The starting design was a 75-residue minibinder that laid two helices against a largely helical surface of a phasin protein from Rhizobium. Every structure and binding outcome described here came from computational prediction, not measurement.

Target sequence: MTSLQMPLPFLQFSPFGAAVLAGTKFQAEFAGAALRYQIEGLSFLLDRIGKDVTFVGALTKPQAAREASDLINDFSAQMITDYARETSRIFAVAAKIADETAAIAHGEALRTIEDIAASSVAP

Starting binder sequence: NMFLDAIDLAEEKIAEAKERLAKRKERVAKRKASGKDTPVDAEKDEILDKLDLILIKKLSNFLGQAKSIDEAANN

Predicted starting complex, target first:
């Protein structure tokens, strides 16, 4: 403990500036993700409603008595596929956010380790 | 870039909705001209038209929001 840590009394970005930059990056990522989620969710919801309306319309036709099993099976399979695809898209965005969050946290940890290493070197 | 991805997605969904709306209107016009239109088909197509118009309106608003946020984040 014979050397002072780096003299950073006016490095407004070293401790506080880094936190502000990290916070700003997180906020920008969440804002973009939120908009993407809203667009995807609205599109998915309205697409599902349209498919539901089309299905009900098909059930009201005279041919429906002969084709009901096929109509129900096709509708159910499409619904399952659509929800699985939408779930995958939601998790892909979440995974990207987690990766970027981990990268930011890793960079801060490395910087902290470097600061500790520099302060522990004695002449 | 999440904001650029959001802009691309909104533009894609708007284009798809406009194409569906245009094609549906052509099919409805042909059905009416040939006298094959039924009240059930007309009500279904009206609902589908409204859904596409709602999507176009909402996504146009989101597109403006996404572009504004992207400009702020890059400046």
């Amino acid at each position: 403990m014979t050397s002072l840590q780096m003299p950073l009394p006016f490095l407004q970005f070293s401790p506080f500036g880094a936190a502000v930059l990290a916070g700003t990056k997180f906020q920008a990522e969440f804002a973009g993700a939120a908009l993407r989620y809203q667009i995807e969710g609205l599109s998915f919801l309205l697409d599902r409603i349209g498919k539901d309306v089309t299905f009900v319309g098909a059930l009201t036709k005279p041919q429906a008595a002969r084709e009901a099993s096929d109509l129900i099976n096709d509708f159910s399979a499409q619904m399952i596929t659509d929800y699985a695809r939408e779930t995958s898209r939601i998790f892909a965005v979440a995974a990207k956010i987690a990766d970027e969050t981990a990268a930011i946290a890793h960079g801060e940890a490395l910087r902290t380790i470097e600061d500790i290493a520099a302060s522990s070197v004695a002449p | 870039n999440m904001f650029l991805d959001a802009i691309d997605l909104a533009e894609e969904k708007i284009a798809e909705a406009k194409e569906r709306l245009a094609k549906r209107k052509e099919r409805v016009a042909k059905r009416k001209a040939s006298g094959k239109d039924t009240p059930v088909d007309a009500e279904k197509d009206e609902i589908l038209d409204k859904l596409d118009l709602i999507l176009i309106k909402k996504l146009s608003n989101f597109l403006g929001q996404a572009k504004s946020i992207d400009e702020a984040a890059n400046n």

The binder's first helix ran along the target from Ala28 to Ser43, with binder Asp5 forming a salt bridge to target Lys96. The second helix came back the other way, from a salt bridge between binder Asp41 and target Lys61, over the target's hydrophobic stripe of Val53, Ile49, Leu46, Leu42 and Ile39. This design was the first baseline, and a mutation was carried forward only if it improved on the baseline of the time.

## Leu51Ala

Compared with the baseline, Leu51Ala in the binder produced looser predicted binding. Leu51, on the second helix, had packed against target Ile49, and with alanine the binder could not be placed reliably. A methyl group was probably too short to reach the isoleucine.

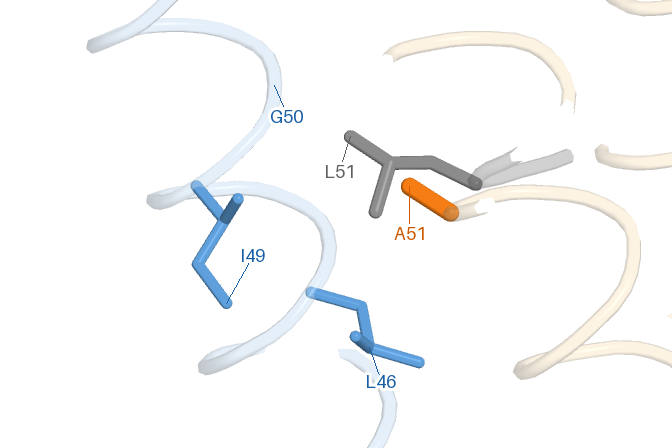
Leu51Ala, with the old side chain in gray, the new one in orange, and target Leu46, Ile49 and Gly50 in blue. In every panel, a dashed line is a polar contact in that particular model; the discussion ignores those that don't recur across predictions.

## Ala10Lys

In this binder, Ala10Lys reduced predicted binding. The first-helix alanine had only grazed target Ile39, and the lysine variant had no dependable docking arrangement. A long, charged side chain was presumably hard to accommodate beside that hydrophobic residue.

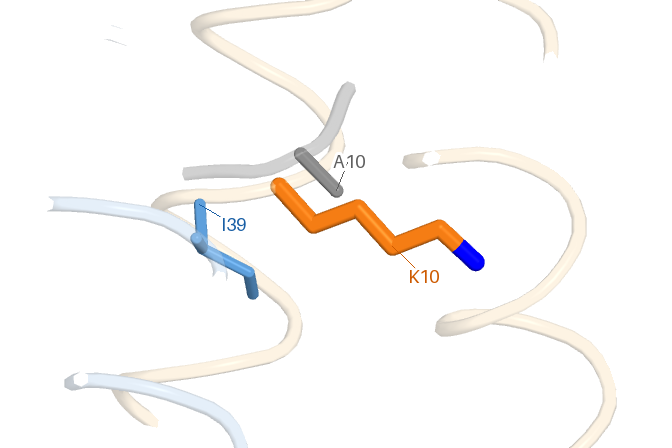
Ala10Lys beside target Ile39.

## Ile69Phe

For Ile69Phe, the model indicated essentially unaltered binding. Ile69, near the end of the second helix, had brushed target Ala31 and Leu35, while phenylalanine made no persistent contact. There was apparently little to lose at this edge, and the ring found nothing to gain.

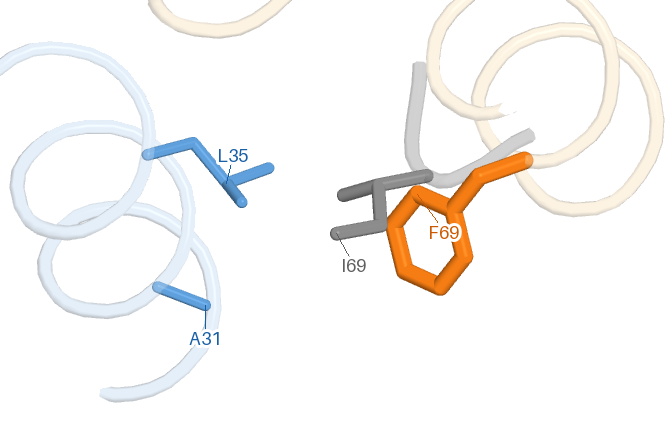
Ile69Phe with target Ala31 and Leu35.

## Lys13Ala

Applied to the baseline, Lys13Ala was predicted to disfavor binding. Lys13, on the first helix, had rested against target Ser43, close to the like charge of target Arg89. Alanine removed the lysine's charge but left the complex uncertain, suggesting that the packing was worth more than any repulsion cost.

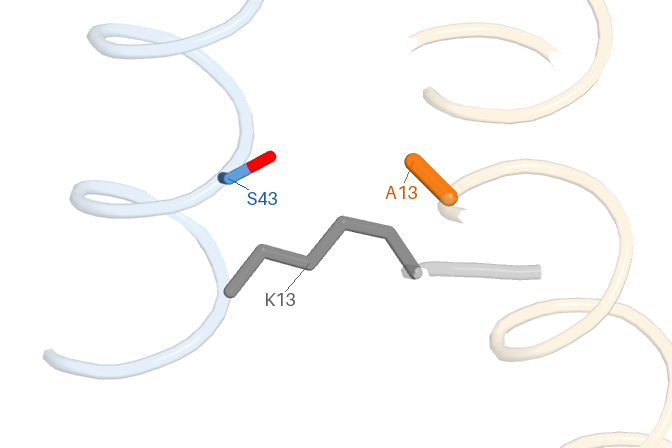
Lys13Ala next to target Ser43.

## Leu55Val

The Leu55Val variant was computed to be a weaker binder than the baseline. From the middle of the second helix, Leu55 had contacted target Leu42, Ser43 and Leu46; with valine, no convincing placement emerged. Valine is shorter and less favorable in a helix, and either property could have mattered.

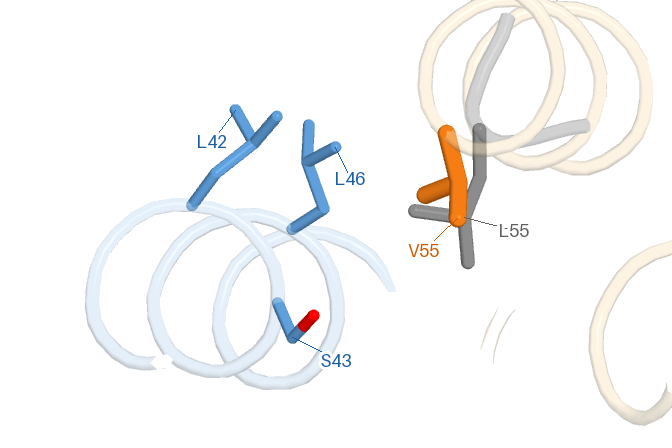
Leu55Val with target Leu42, Ser43 and Leu46.

## Phe62Leu

Within the binding region, Phe62Leu strongly favored predicted binding and became the new baseline. Both side chains packed from the second helix against target Gln38 and Ile39, so the contacts alone did not explain the gain. The smaller leucine may have fitted more easily than a rigid ring.

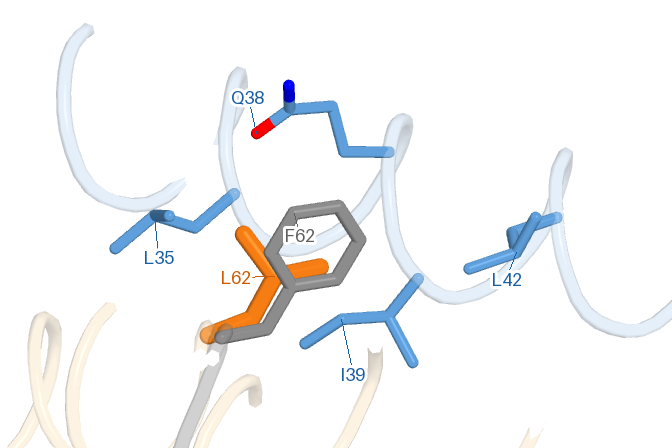
Phe62Leu among target Leu35, Gln38, Ile39 and Leu42.

## Lys58Trp

Against the new baseline, Lys58Trp produced looser modelled binding. Lysine had lain against target Leu42 from the second helix, and tryptophan did the same. The indole added bulk without adding a partner, though the contacts gave no clear cause for the loss.

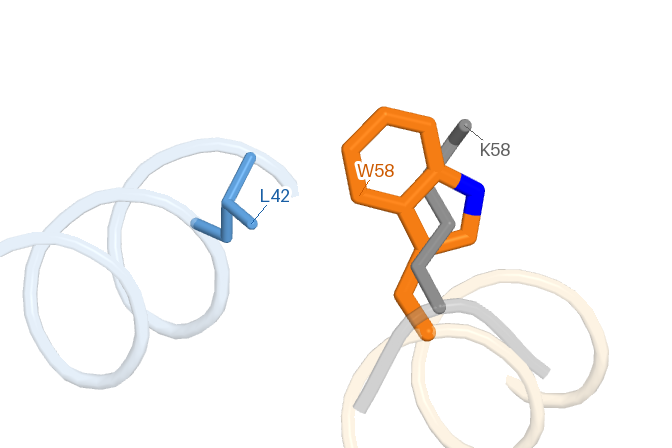
Lys58Trp beside target Leu42.

## Leu59Asp

Leu59Asp did not appreciably alter predicted binding and was not kept. This second-helix position exchanged packing against target Ile39 for a hydrogen bond to target Ser43, while binder Leu55 lost its contact with target Leu42. The carboxylate's new interaction may have offset the lost hydrophobic packing.

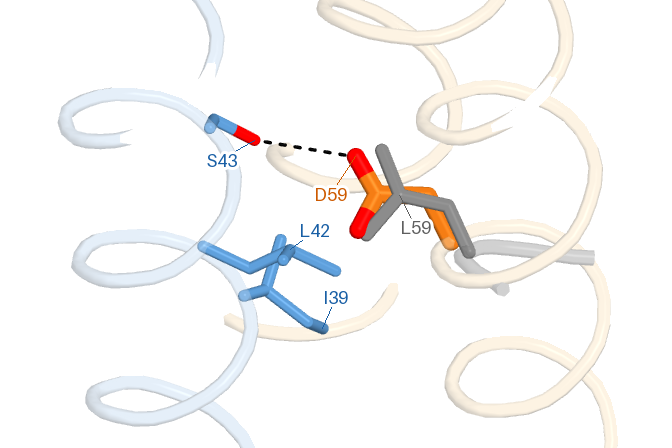
Leu59Asp with target Ile39, Leu42 and Ser43.

## Asp41Asn

The model's result for Asp41Asn was impaired binding. Aspartate had formed the salt bridge to target Lys61 at one end of the interface, whereas asparagine held no stable contact. Since the two are nearly the same size, the missing charge was the likely cause.

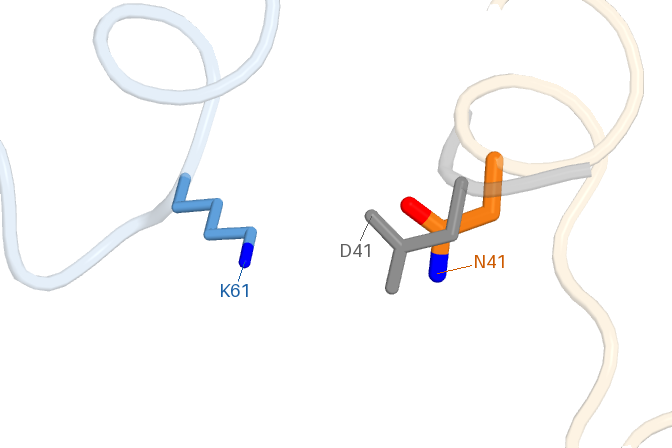
Asp41Asn and target Lys61.

## Leu59Tyr

Introduced into the baseline, Leu59Tyr strongly disfavored predicted binding. Leucine had sat against target Ile39, but with tyrosine the binder had no well-defined position on the target. Given that the smaller aspartate had been tolerated, ring bulk seemed a likelier problem than polarity.

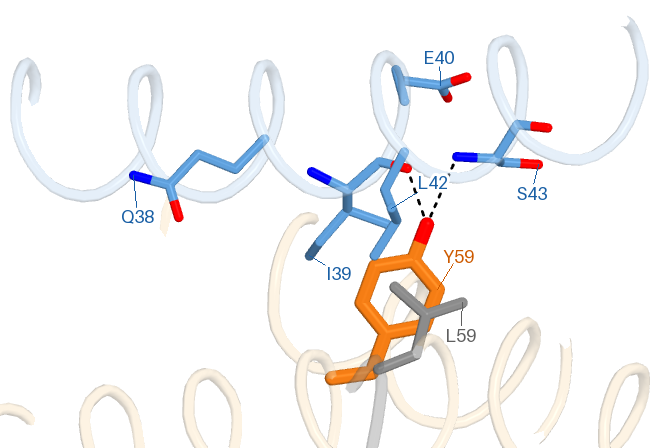
Leu59Tyr with target Gln38, Ile39, Glu40, Leu42 and Ser43.

## Ala10Leu

As a variant of the baseline, Ala10Leu was a weaker binder in the prediction. Ala10 by now packed against target Ile39, and leucine reached target Leu35 as well. However, binder Phe3 lost contact with target Ala28, and binder Ala6 with target Arg36. The larger residue may have propped the first helix away, which would also fit the lysine result.

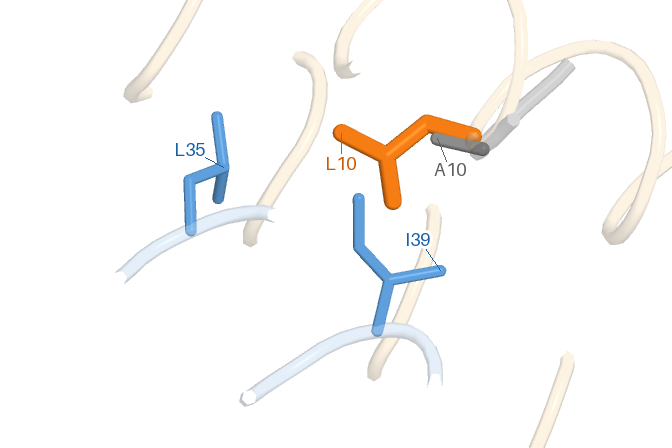
Ala10Leu beside target Leu35 and Ile39.

## Lys58Ala

At the interface, Lys58Ala had a neutral influence on computed binding, and lysine stayed. Alanine still touched target Leu42, as lysine had. The contact therefore seemed to need neither charge nor length, and a small residue served better than tryptophan had.

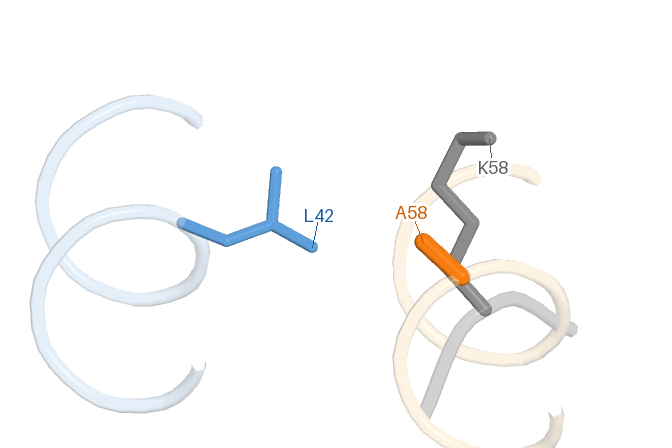
Lys58Ala next to target Leu42.

## Asn1Ser

Relative to the baseline, Asn1Ser produced tighter predicted binding and was carried forward with Phe62Leu. At the binder's N-terminus, both residues made only glancing contact with target Glu100, which left the gain unexplained. Serine may have suited the start of this helix better, although both residues can cap helices.

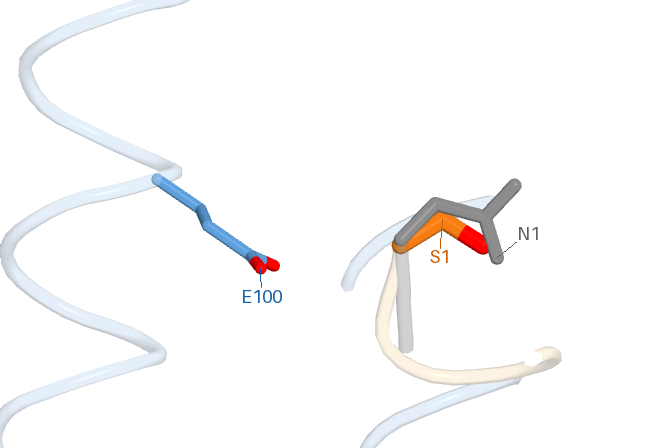
Asn1Ser near target Glu100.

## Leu48Thr

In this binder, Leu48Thr sharply reduced modelled binding. Leu48, on the second helix, had covered target Gly50 and Val53. Threonine made no lasting contact, and binder Met2 also lost its packing against target Arg36. Glycine leaves a hollow on a helix surface, which leucine could probably fill and the short, polar threonine could not.

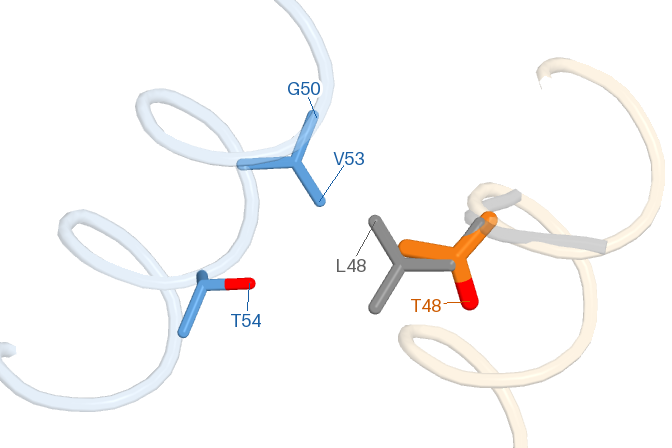
Leu48Thr with target Gly50, Val53 and Thr54.

## Leu62Glu

For Leu62Glu, the model returned about the same binding, so leucine remained. Glutamate kept leucine's packing against target Gln38 and Ile39 and added a hydrogen bond to Gln38, while binder Met2 came away from target Arg36. Its methylene groups apparently stood in for leucine, with the hydrogen bond perhaps repaying the cost of partly burying a charge.

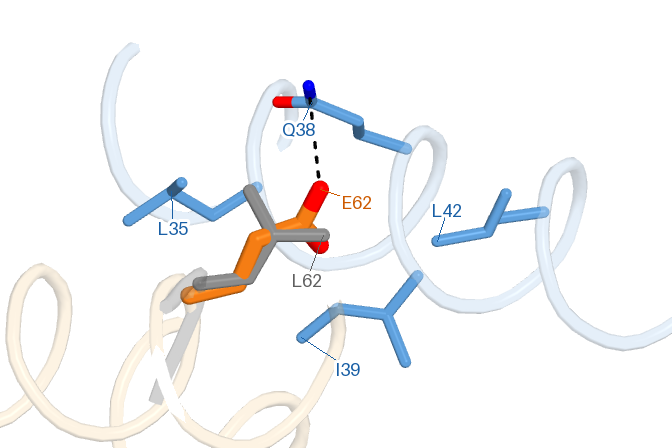
Leu62Glu among target Leu35, Gln38, Ile39 and Leu42.

## Asp41Glu

Applied to the baseline, Asp41Glu was predicted to be binding-neutral and was not adopted. Glutamate preserved the salt bridge to target Lys61. Together with the asparagine result, this suggested that the flexible lysine needed a negative partner but could adjust to its length.

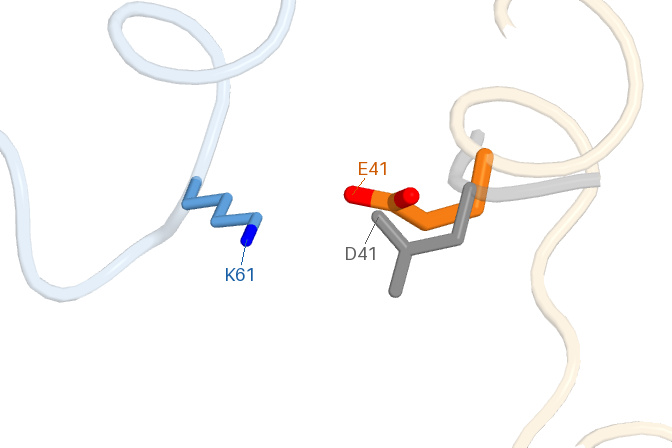
Asp41Glu beside target Lys61.

## Leu62Thr

The Leu62Thr variant was modelled as a weaker binder of the target. Threonine retained the contact with target Ile39 but gave up the one with Gln38. Binder Met2 and Leu9 also lost their packing against target Arg36 and Glu40, respectively. Threonine probably lacked the reach shared by leucine and glutamate.

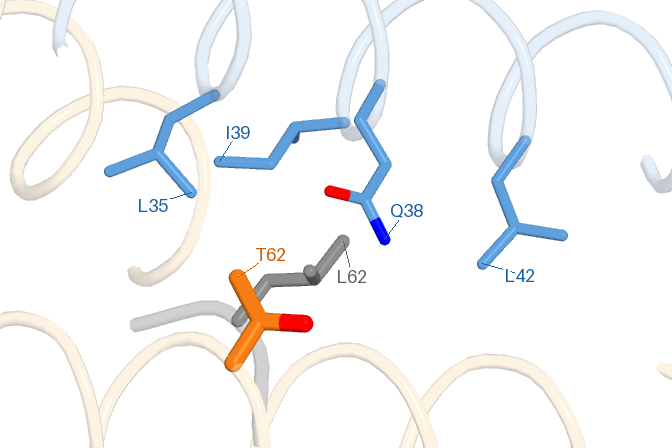
Leu62Thr with target Leu35, Gln38, Ile39 and Leu42.

## Leu51Ser

Within the binding region, Leu51Ser heavily disfavored predicted binding. It removed the leucine that had leaned on target Ile49, and no trustworthy arrangement of the complex remained. As with alanine, the side chain was probably too short, and a hydroxyl is also a poor partner for isoleucine.

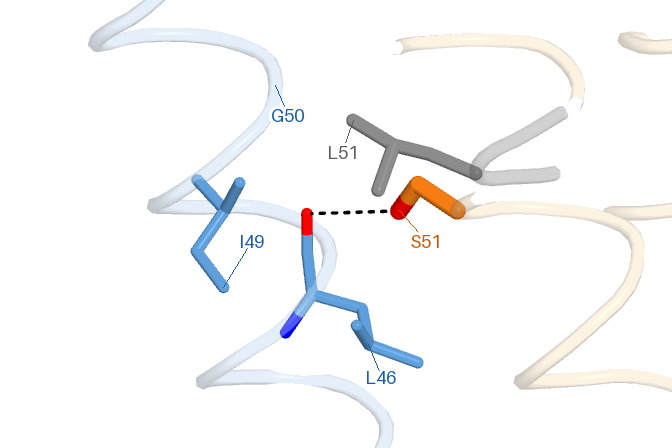
Leu51Ser with target Leu46, Ile49 and Gly50.

## Phe3His

Compared with the baseline, Phe3His produced much tighter predicted binding and was kept. Phe3, early in the first helix, had packed against target Ala28, Ala31, Gly32 and Leu35, whereas histidine only skimmed Gly32. Meanwhile, binder Ser1 and Met2 gained backbone hydrogen bonds to target Glu100, and Met2 picked up target Glu29 while leaving Arg36. Binder Lys13 also no longer sat close to target Arg89. The smaller, more polar ring may have let the N-terminus settle into interactions worth more than the phenylalanine's packing.

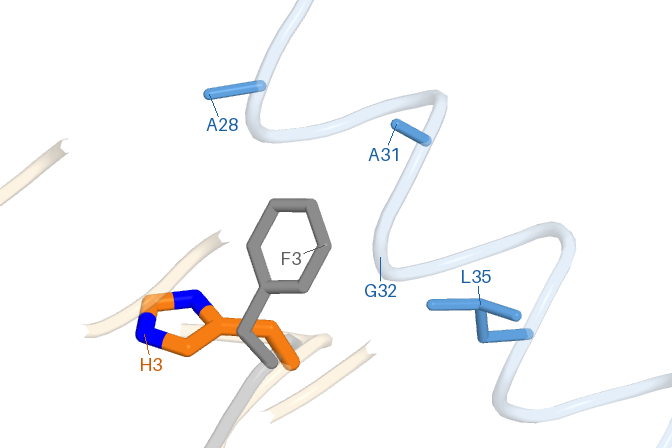
Phe3His with target Ala28, Ala31, Gly32 and Leu35.

## The best design

The best design combined Asn1Ser, Phe3His and Phe62Leu. It was predicted to bind far better than the start, and its interface was modelled with confidence.

Final binder sequence: SMHLDAIDLAEEKIAEAKERLAKRKERVAKRKASGKDTPVDAEKDEILDKLDLILIKKLSNLLGQAKSIDEAANN

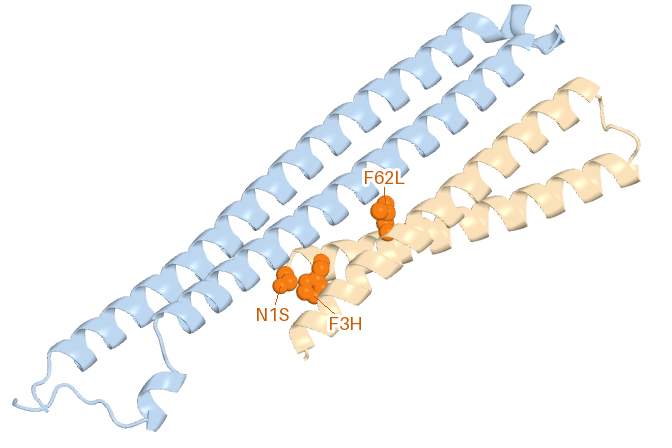
The whole final complex, with the target in pale blue, the binder in pale orange, and the side chains changed by Asn1Ser, Phe3His and Phe62Leu as orange spheres.

## What this target wanted from a binder

The predictions favored leucine-sized hydrophobic side chains along the second helix: binder Leu48 over target Gly50 and Val53, Leu51 against target Ile49, and Leu55 against target Leu42 and Leu46. Every shorter replacement tried at these positions did worse. They also favored either acidic residue at binder position 41, facing target Lys61, and a flexible, medium-length residue, leucine or glutamate, at position 62 against target Gln38 and Ile39.

Along the first helix, the predictions preferred a small residue at binder position 10, beside target Ile39, and lysine over alanine at position 13, against target Ser43. At the N-terminus they favored Ser1 and His3, in an arrangement where the binder's backbone hydrogen-bonded to target Glu100. The final salt bridges from binder Asp5 to target Lys96 and from binder Arg20 to target Asp47 were not tested by mutation.

Besides shortening the leucines or neutralizing the acid, the main thing to avoid was excess bulk near target Ile39 and Leu42: leucine or lysine at binder position 10, tryptophan at 58, tyrosine at 59 and phenylalanine at 62 all fared worse in the predictions than smaller residues. Acidic side chains were tolerated at 59 and 62, where each found a hydrogen-bond partner.